The target is the ligand binding domain of a bacterial AsnC/Lrp transcription regulator: MVAAYVLIETVPGKNVKNVRGDILRIKGVKSAEYVTGPYDVVARIEAKDMTDITQIVAIKIQSIKGIAKTITLVVLT

The starting binder is an antibody Fv: VH: EVQLQQSGPELVKPGASVKISCKASGYISTNFFMNWVKQSHGKSLEWIGDIFWEQGVTSYNQKFKARATLTVDKSSSTAYMELRSLTSEDSAVYYCVKDNDGSYVYRSLEVWGTGTTVTVSS VL: DIVMTQSPASLAVSLGQRATISCRASKSVTILGINFLHWYQQKPGQPPKLLIYLASKLESGVPVRFSGSGSGTDFTLNIHPVEEEDVATYYCQHDIQLPYTFGSGTKLEIK

Modelled complex:
């Protein structure tokens, strides 16, 4: 099992709704919370390997309307 | 193996509601969605919505969102779909369908229930 | 919604011959080389059954005479050689975005 934290910046504007909820419907997402600071949501994901982590971020998370950019922080231990 | 046993046929009047049960057995992982699919005679399949087995998070096809409610009772391993305000257009076979639990990105409809025939009499 | 168009609506094929079923999506169902397209078989009086996932991968227990190909918007299901037990309706379906949608089906008969 491999884990990562994903820092998510949302698009400013009124059309961005429930990004946290949309993230929580993704298999492998263990938590997602709105946060203060330079990013808007922090999600924890767990998967079998790094290929799955990359696919969750690039395909599932990045496909959500209202996400501007992400940074993936892989857990080293 | 995973088996999905659905409740029996329903004969209902227009304007009524129906609640269909889907008892799941033999699953090992809870990392799956239970999906609901409508099949009308002579017509293609329509996806109604889904519910994440572990978390209870739902999604609905907008066509059904105002009238459908999906729930799960984990203690009895049973999923439910309630469909309200029935019309003759709702006469169909309804399936519960478990999607695959080994993937994070795709959701093939892996195991289909026995089907429940709903007939809305005029 | 993504519209899934299947052709033909029905076909009759002699035993041992090839059946070819087409599915076209109104929008690409491919992301990063992954085809979010699945095929189902429904025999008369039975629930549908998953045959092929991700356009080309056979579900466990499915005979190798079934094969799938395609990417983007155009996909094909091939059955070769066709056997009597293959009398069924075949559906394509995508899961790239909500709502998931199905093709209208292709009915295969033996001539």
């Amino acid at each position: 099992m491999v884990a990562a934290y994903v820092l998510i910046e949302t698009v400013p504007g009124k059309n961005v709704k429930n990004v946290r909820g949309d993230i929580l419907r993704i298999k492998g997402v263990k938590s997602a919370e709105y946060v203060t600071g330079p990013y808007d949501v922090v999600a924890r994901i767990e998967a079998k390997d790094m290929t799955d982590i990359t696919q969750i971020v690039a395909i599932k998370i990045q496909s959500i309307k209202g996400i501007a950019k992400t940074i993936t922080l892989v857990v080293l231990t | 193996e995973v088996q999905l046993q659905q409740s029996g046929p329903e004969l209902v009047k227009p304007g009524a509601s129906v609640k269909i049960s889907c008892k799941a057995s033999g699953y090992i992982s809870t990392n799956f969605f239970m999906n609901w699919v409508k099949q009308s005679h002579g017509k293609s399949l329509e996806w109604i919505g889904d519910i994440f087995w572990e978390q209870g998070v739902t999604s609905y096809n907008q066509k059904f969102k105002a009238r459908a409610t999906l729930t799960v009772d984990k203690s009895s391993s049973t999923a439910y779909m309630e469909l309200r305000s029935l019309t003759s257009e709702d006469s169909a076979v309804y399936y519960c369908v478990k999607d695959n639990d080994g993937s994070y990105v795709y959701r093939s409809l892996e195991v289909w229930g026995t089907g429940t025939t709903v007939t809305v009499s005029s | 919604d993504i519209v899934m168009t299947q052709s033909p609506a029905s076909l009759a094929v002699s035993l041992g011959q090839r059946a070819t079923i087409s599915c076209r999506a109104s929008k690409s169902v491919t992301i990063l080389g992954i085809n979010f397209l699945h095929w189902y078989q429904q025999k008369p009086g039975q629930p549908p059954k998953l045959l092929i996932y991700l356009a080309s991968k056979l579900e466990s227990g499915v005979p190798v005479r079934f094969s799938g190909s395609g990417s983007g918007t155009d996909f094909t299901l091939n059955i070769h050689p066709v056997e009597e037990e293959d009398v069924a309706t075949y559906y394509c379906q995508h899961d790239i975005q909500l709502p998931y949608t199905f093709g209208s089906g292709t009915k295969l008969e033996i001539k």

The site runs from helical L24 and R25 through the I26–V29 loop to K30 on a strand. Beside it lie A47, K48 and a helical surface bearing D52, Q55, I56, I59 and K60. The heavy chain makes most of the starting contacts, while the light chain rests against I59.

Numbering is sequential along each chain. Binder residues are marked heavy or light, and unmarked residues are the target's. All structures and binding effects here are computed, and none has been tested by experiment.

What does heavy V105I do in CDR-H3? It gives a predicted gain. Like valine, isoleucine lies against Q55 and K60 and hydrogen bonds to K60 through its backbone. The extra carbon may fill the space a little better, though the unchanged contacts leave the cause open. This becomes the best design so far.

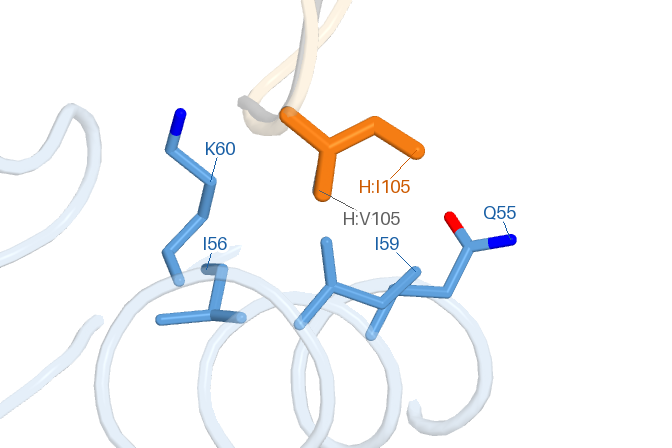
Heavy V105I beside target Q55, I56, I59 and K60, with the old side chain gray, the new one orange and the target's residues blue. Here and below, any dashes link polar atoms that lie close in one sampled model; the text follows the consensus of the predictions, so the two can differ.

How does heavy F52K fare in CDR-H2? The replacement is predicted to be helpful, and it stays. Phenylalanine had no lasting contact with the target, whereas lysine hydrogen bonds to the backbone of L24, I26 and V29. Its positive tip probably suits the carbonyl oxygens exposed where the helix ends. Light L98 also comes to rest against R25.

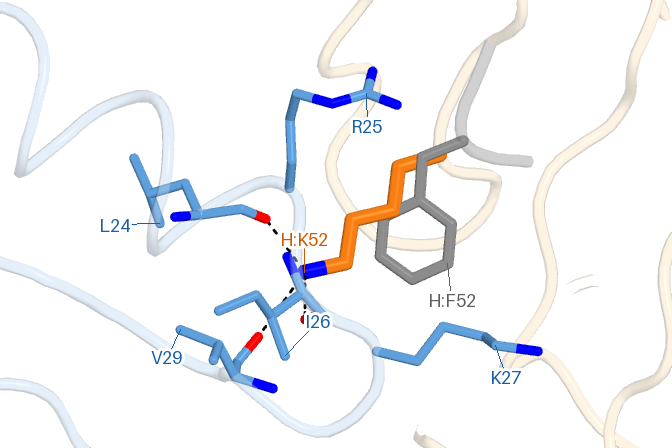
Heavy F52K with target L24, R25, I26, K27 and V29.

What about heavy F33L, in CDR-H1? The result is a large predicted loss, so it is set aside. The ring lay against both R25 and K27, and leucine keeps only K27. In this setting the flat aromatic face seems to support those long side chains better, despite new contacts elsewhere.

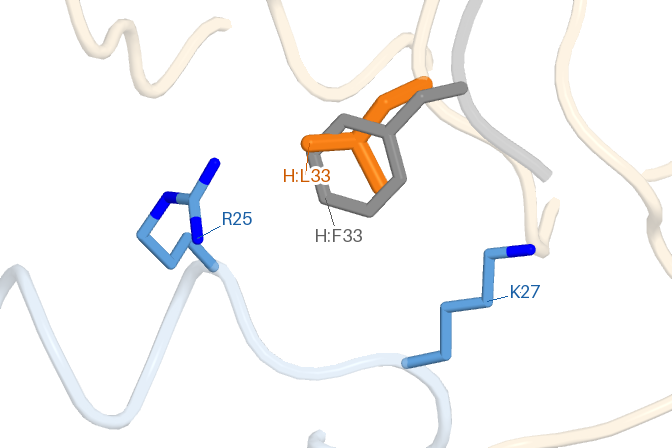
Heavy F33L next to target R25 and K27.

What happens with heavy Y104F in CDR-H3? It is predicted to be very harmful and is dropped. The ring still sits among K27, G28, A47, D52 and I56, but without the hydroxyl it loses its hydrogen bond to the K48 backbone. Heavy Q55 also releases the V29 backbone. The hydroxyl likely anchors the ring.

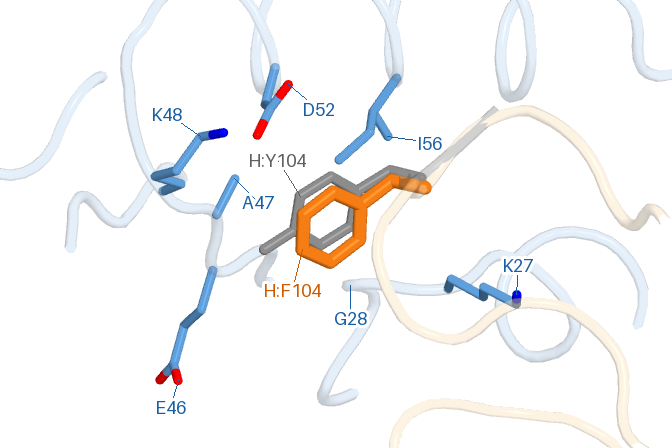
Heavy Y104F among target K27, G28, A47, K48, D52 and I56.

How do heavy F32L, E54Q, N100R and Y104F work together? They bring a large predicted loss, and none is kept. The K48 hydrogen bond is missing again, and neutral heavy Q54 gives up a salt bridge to K30. Heavy L32 loses a faint contact with K27, while heavy R100 keeps the backbone bond to it. Removing the hydroxyl could be explanation enough, but the other effects cannot be separated.

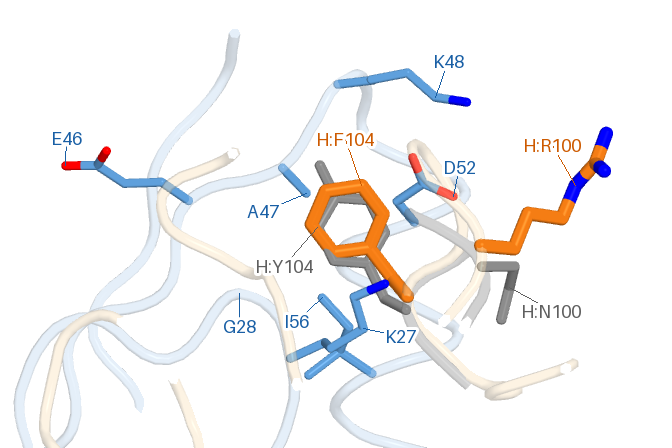
Heavy Y104F and N100R near target K27, G28, A47, K48, D52 and I56.

Where does heavy S103G in CDR-H3 lead? To a predicted loss, so serine remains. Serine grazed K27, and glycine brushes a wider area without gripping it. Elsewhere, the salt bridge from heavy D50 to R25 disappears, as does the bond from heavy Q55 to V29, suggesting that the binder has shifted.

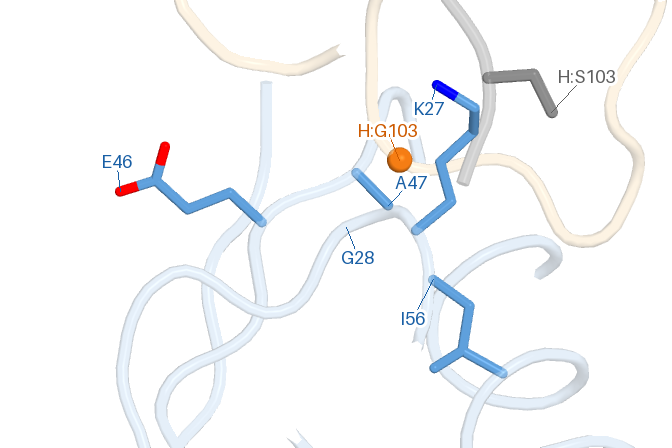
Heavy S103G with target K27, G28, E46, A47 and I56, the old binder laid onto the new pose.

What is the effect of heavy D99V, in the same loop? It is predicted to be very harmful and goes no further. Aspartate formed a salt bridge with K27, which valine hardly reaches. Taking away that lysine's charged partner is the likely cause, and heavy E54 also loses its salt bridge to K30.

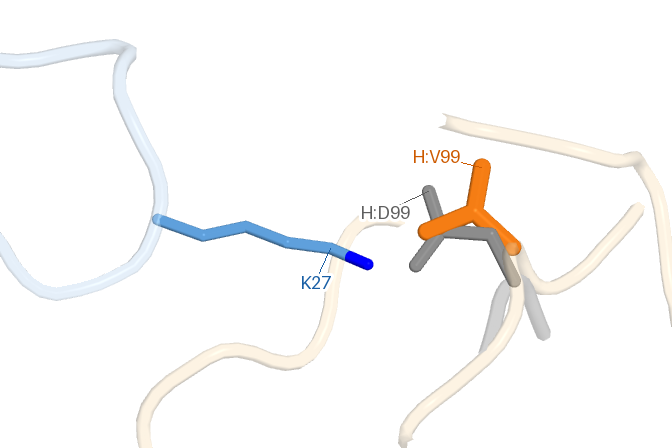
Heavy D99V facing target K27.

What comes of combining heavy N31D, F33L, S103G and R107S? This round yields a predicted gain, and the whole set enters the best design so far. Heavy D31 keeps asparagine's contact with K27, adds a hydrogen bond to the G28 backbone and takes over the K30 salt bridge from heavy E54. Heavy S107 removes a positive charge near R25. Heavy G103 now bonds to K27 through its backbone, while heavy L33 only skims R25.

Better charge matching is a plausible reason, though no single replacement can take the credit. Heavy F33L and S103G were each predicted losses alone, so context evidently matters.

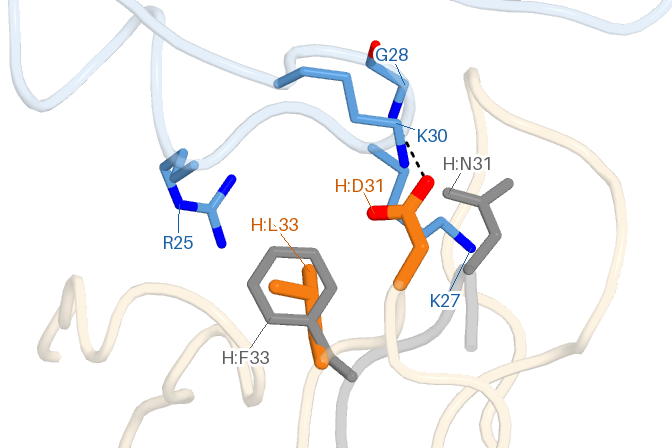
Heavy N31D and F33L with target R25, K27, G28 and K30.

And heavy D31Y, Y104D and Y106W with light Y100D? The outcome is a large predicted loss, and the set is discarded. The old residues supplied the K30 salt bridge, the ring by K48, a backbone bond to K27 and a faint touch on R25, respectively. The variant cannot be placed reliably on the target, so there are no new contacts to explain the result.

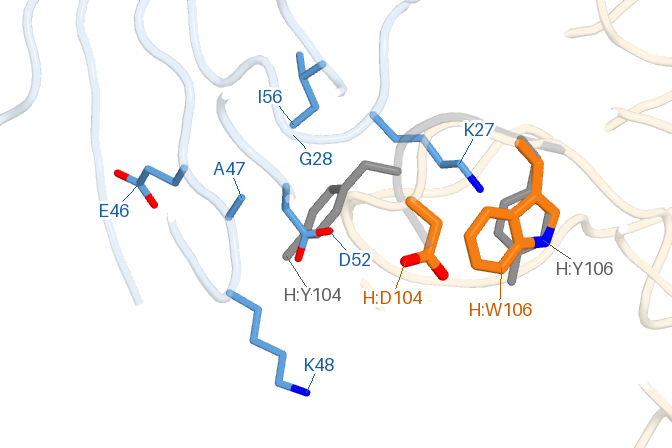
Heavy Y104D and Y106W near target K27, G28, A47, K48, D52 and I56, the variant laid onto the earlier design's pose.

How does the design respond to heavy L33R, D99E, I105V and Y106R? Together they are predicted to be very harmful, and all are left behind. Heavy R33 bonds to the R25 backbone but puts two positive charges close together. Heavy E99, although acidic, loses the K27 salt bridge, and heavy R106 loses the backbone bond to K27. Heavy V105 trades I56 for I59 and regains a backbone bond to K60. Repulsion and a looser hold on K27 may both contribute.

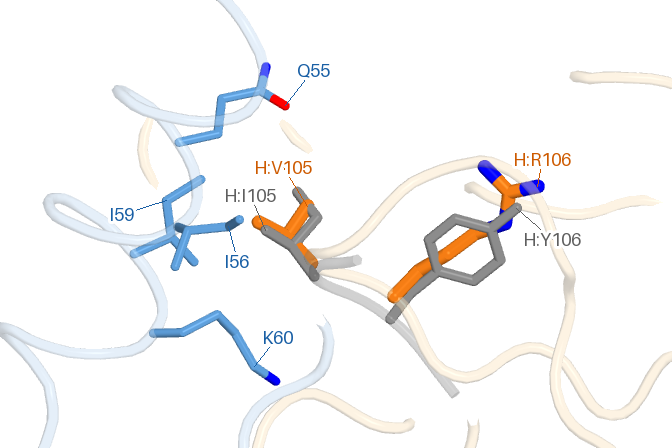
Heavy I105V and Y106R by target Q55, I56, I59 and K60.

What does heavy K52E change? It causes a large predicted loss, so lysine stays. The hydrogen bonds to L24, I26 and V29 vanish, leaving only a glancing contact with R25. An acid might seem apt for so basic a site, but this position appears to face backbone carbonyls, to which a carboxylate cannot donate hydrogen bonds.

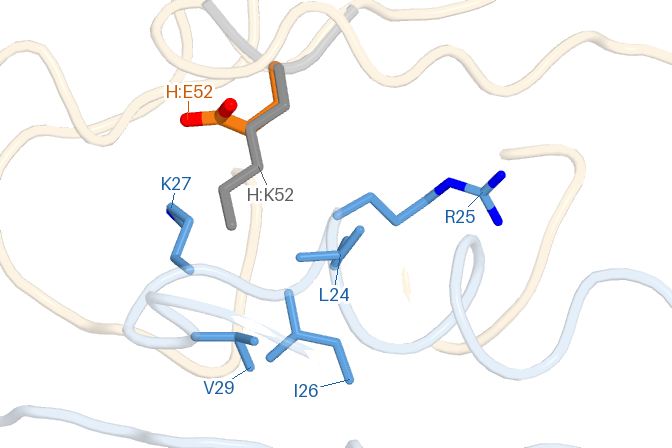
Heavy K52E with target L24, R25, I26, K27 and V29.

What follows from heavy D31W, N100D, I105F and S107D? A large predicted loss rules out the set. Heavy D107 gains salt bridges to K27 and K60, but heavy W31 abandons K27, G28 and K30 for M1. Heavy D100 keeps only its backbone bond to K27, heavy F105 leaves I56, and heavy Y104 releases K48. The added charge pairs apparently cannot offset so much disruption.

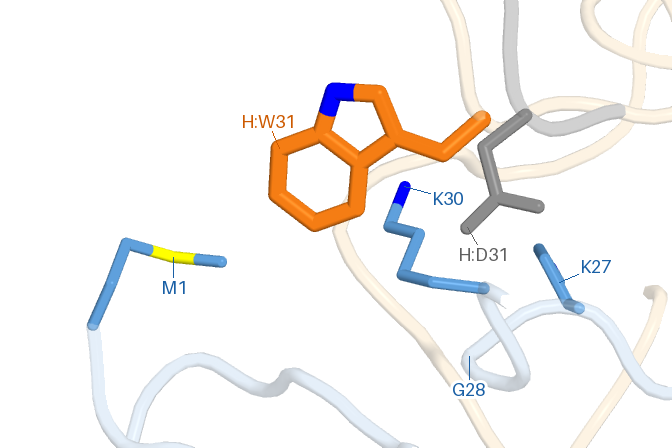
Heavy D31W with target M1, K27, G28 and K30.

How does heavy G102P play out in CDR-H3? It is predicted to be very harmful and is not adopted. Neither residue makes lasting contact with the target, so the effect is probably indirect, with rigid proline reshaping the loop. Neighboring residues gain contacts with K48, but heavy D31 slips off K27 and G28, and heavy D50 loses its R25 salt bridge.

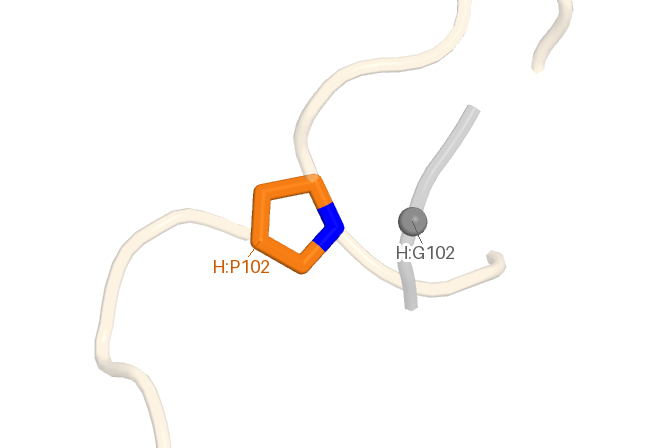
Heavy G102P, the old binder laid onto the new pose, with no target residue close enough to draw.

What about heavy D31E, back in CDR-H1? It is predicted to be harmless, with essentially no change, and aspartate is retained. Glutamate gives up the contact with K27 but preserves the G28 hydrogen bond and K30 salt bridge. The acidic group seems to matter more here than its reach.

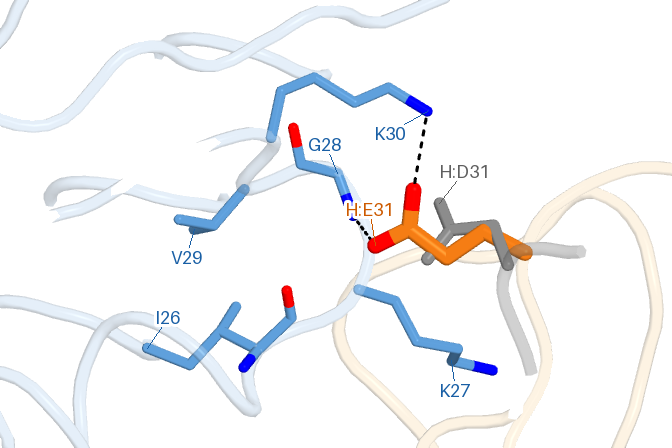
Heavy D31E beside target K27, G28 and K30.

What does heavy K52F do in this background? Restoring the original residue is a predicted loss, and lysine is kept. The ring now lies against R25, I26 and K27 but cannot supply lysine's hydrogen bonds, and heavy D31 and D50 lose contacts too. This again suggests that the position favors a hydrogen bond donor.

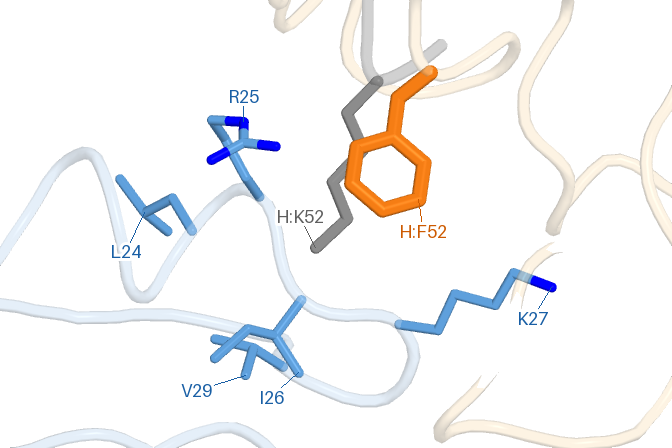
Heavy K52F with target L24, R25, I26, K27 and V29.

How does heavy Y104E turn out? It brings a large predicted loss, leaving the best design so far unchanged. Glutamate forms a salt bridge with K48 but loses tyrosine's bond to that residue's backbone, along with the ring's contacts with K27, G28, A47, D52 and I56. With phenylalanine also faring poorly, both ring and hydroxyl appear to count.

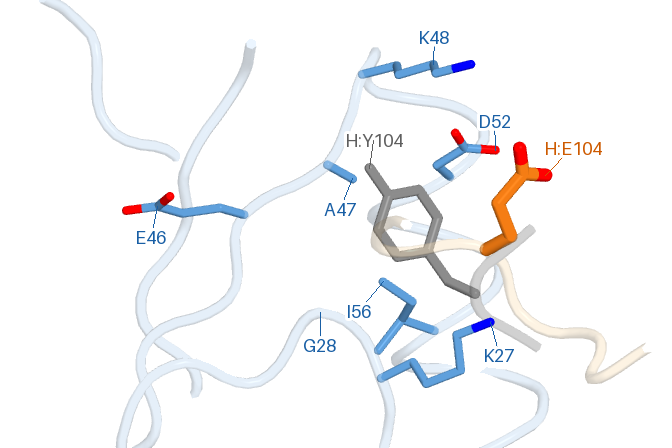
Heavy Y104E among target K27, G28, A47, K48, D52 and I56.

The best design overall comes from round eight and carries heavy N31D, F33L, F52K, S103G, V105I and R107S. It shows a large predicted gain over the start, with a confidently modeled interface: VH: EVQLQQSGPELVKPGASVKISCKASGYISTDFLMNWVKQSHGKSLEWIGDIKWEQGVTSYNQKFKARATLTVDKSSSTAYMELRSLTSEDSAVYYCVKDNDGGYIYSSLEVWGTGTTVTVSS VL: DIVMTQSPASLAVSLGQRATISCRASKSVTILGINFLHWYQQKPGQPPKLLIYLASKLESGVPVRFSGSGSGTDFTLNIHPVEEEDVATYYCQHDIQLPYTFGSGTKLEIK

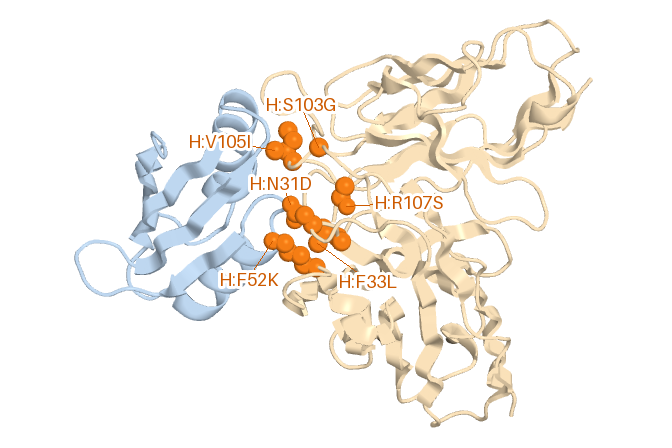
The whole final complex, with the target pale blue, the binder pale orange and the side chains that differ from the start as orange spheres.

For this target, the predictions favor acids placed at its basic side chains: aspartate at heavy 99 for K27, aspartate or glutamate at heavy 31 for K30, and the existing heavy D50 for R25. They favor lysine at heavy 52 for the backbone of L24, I26 and V29, and tyrosine at heavy 104 to lie among K27, G28, A47, D52 and I56 while bonding to K48. Isoleucine at heavy 105 suits the helix bearing Q55, I56 and K60, with light I31 and L32 covering I59.

They argue against an acid at heavy 52, against trading away the ring or hydroxyl of heavy Y104, and against proline at heavy 102. More tentatively, they discourage positive charge beside R25 and bulky aromatics at heavy 31. Leucine at heavy 33 and glycine at heavy 103 are supported only as part of the combination that brought them in.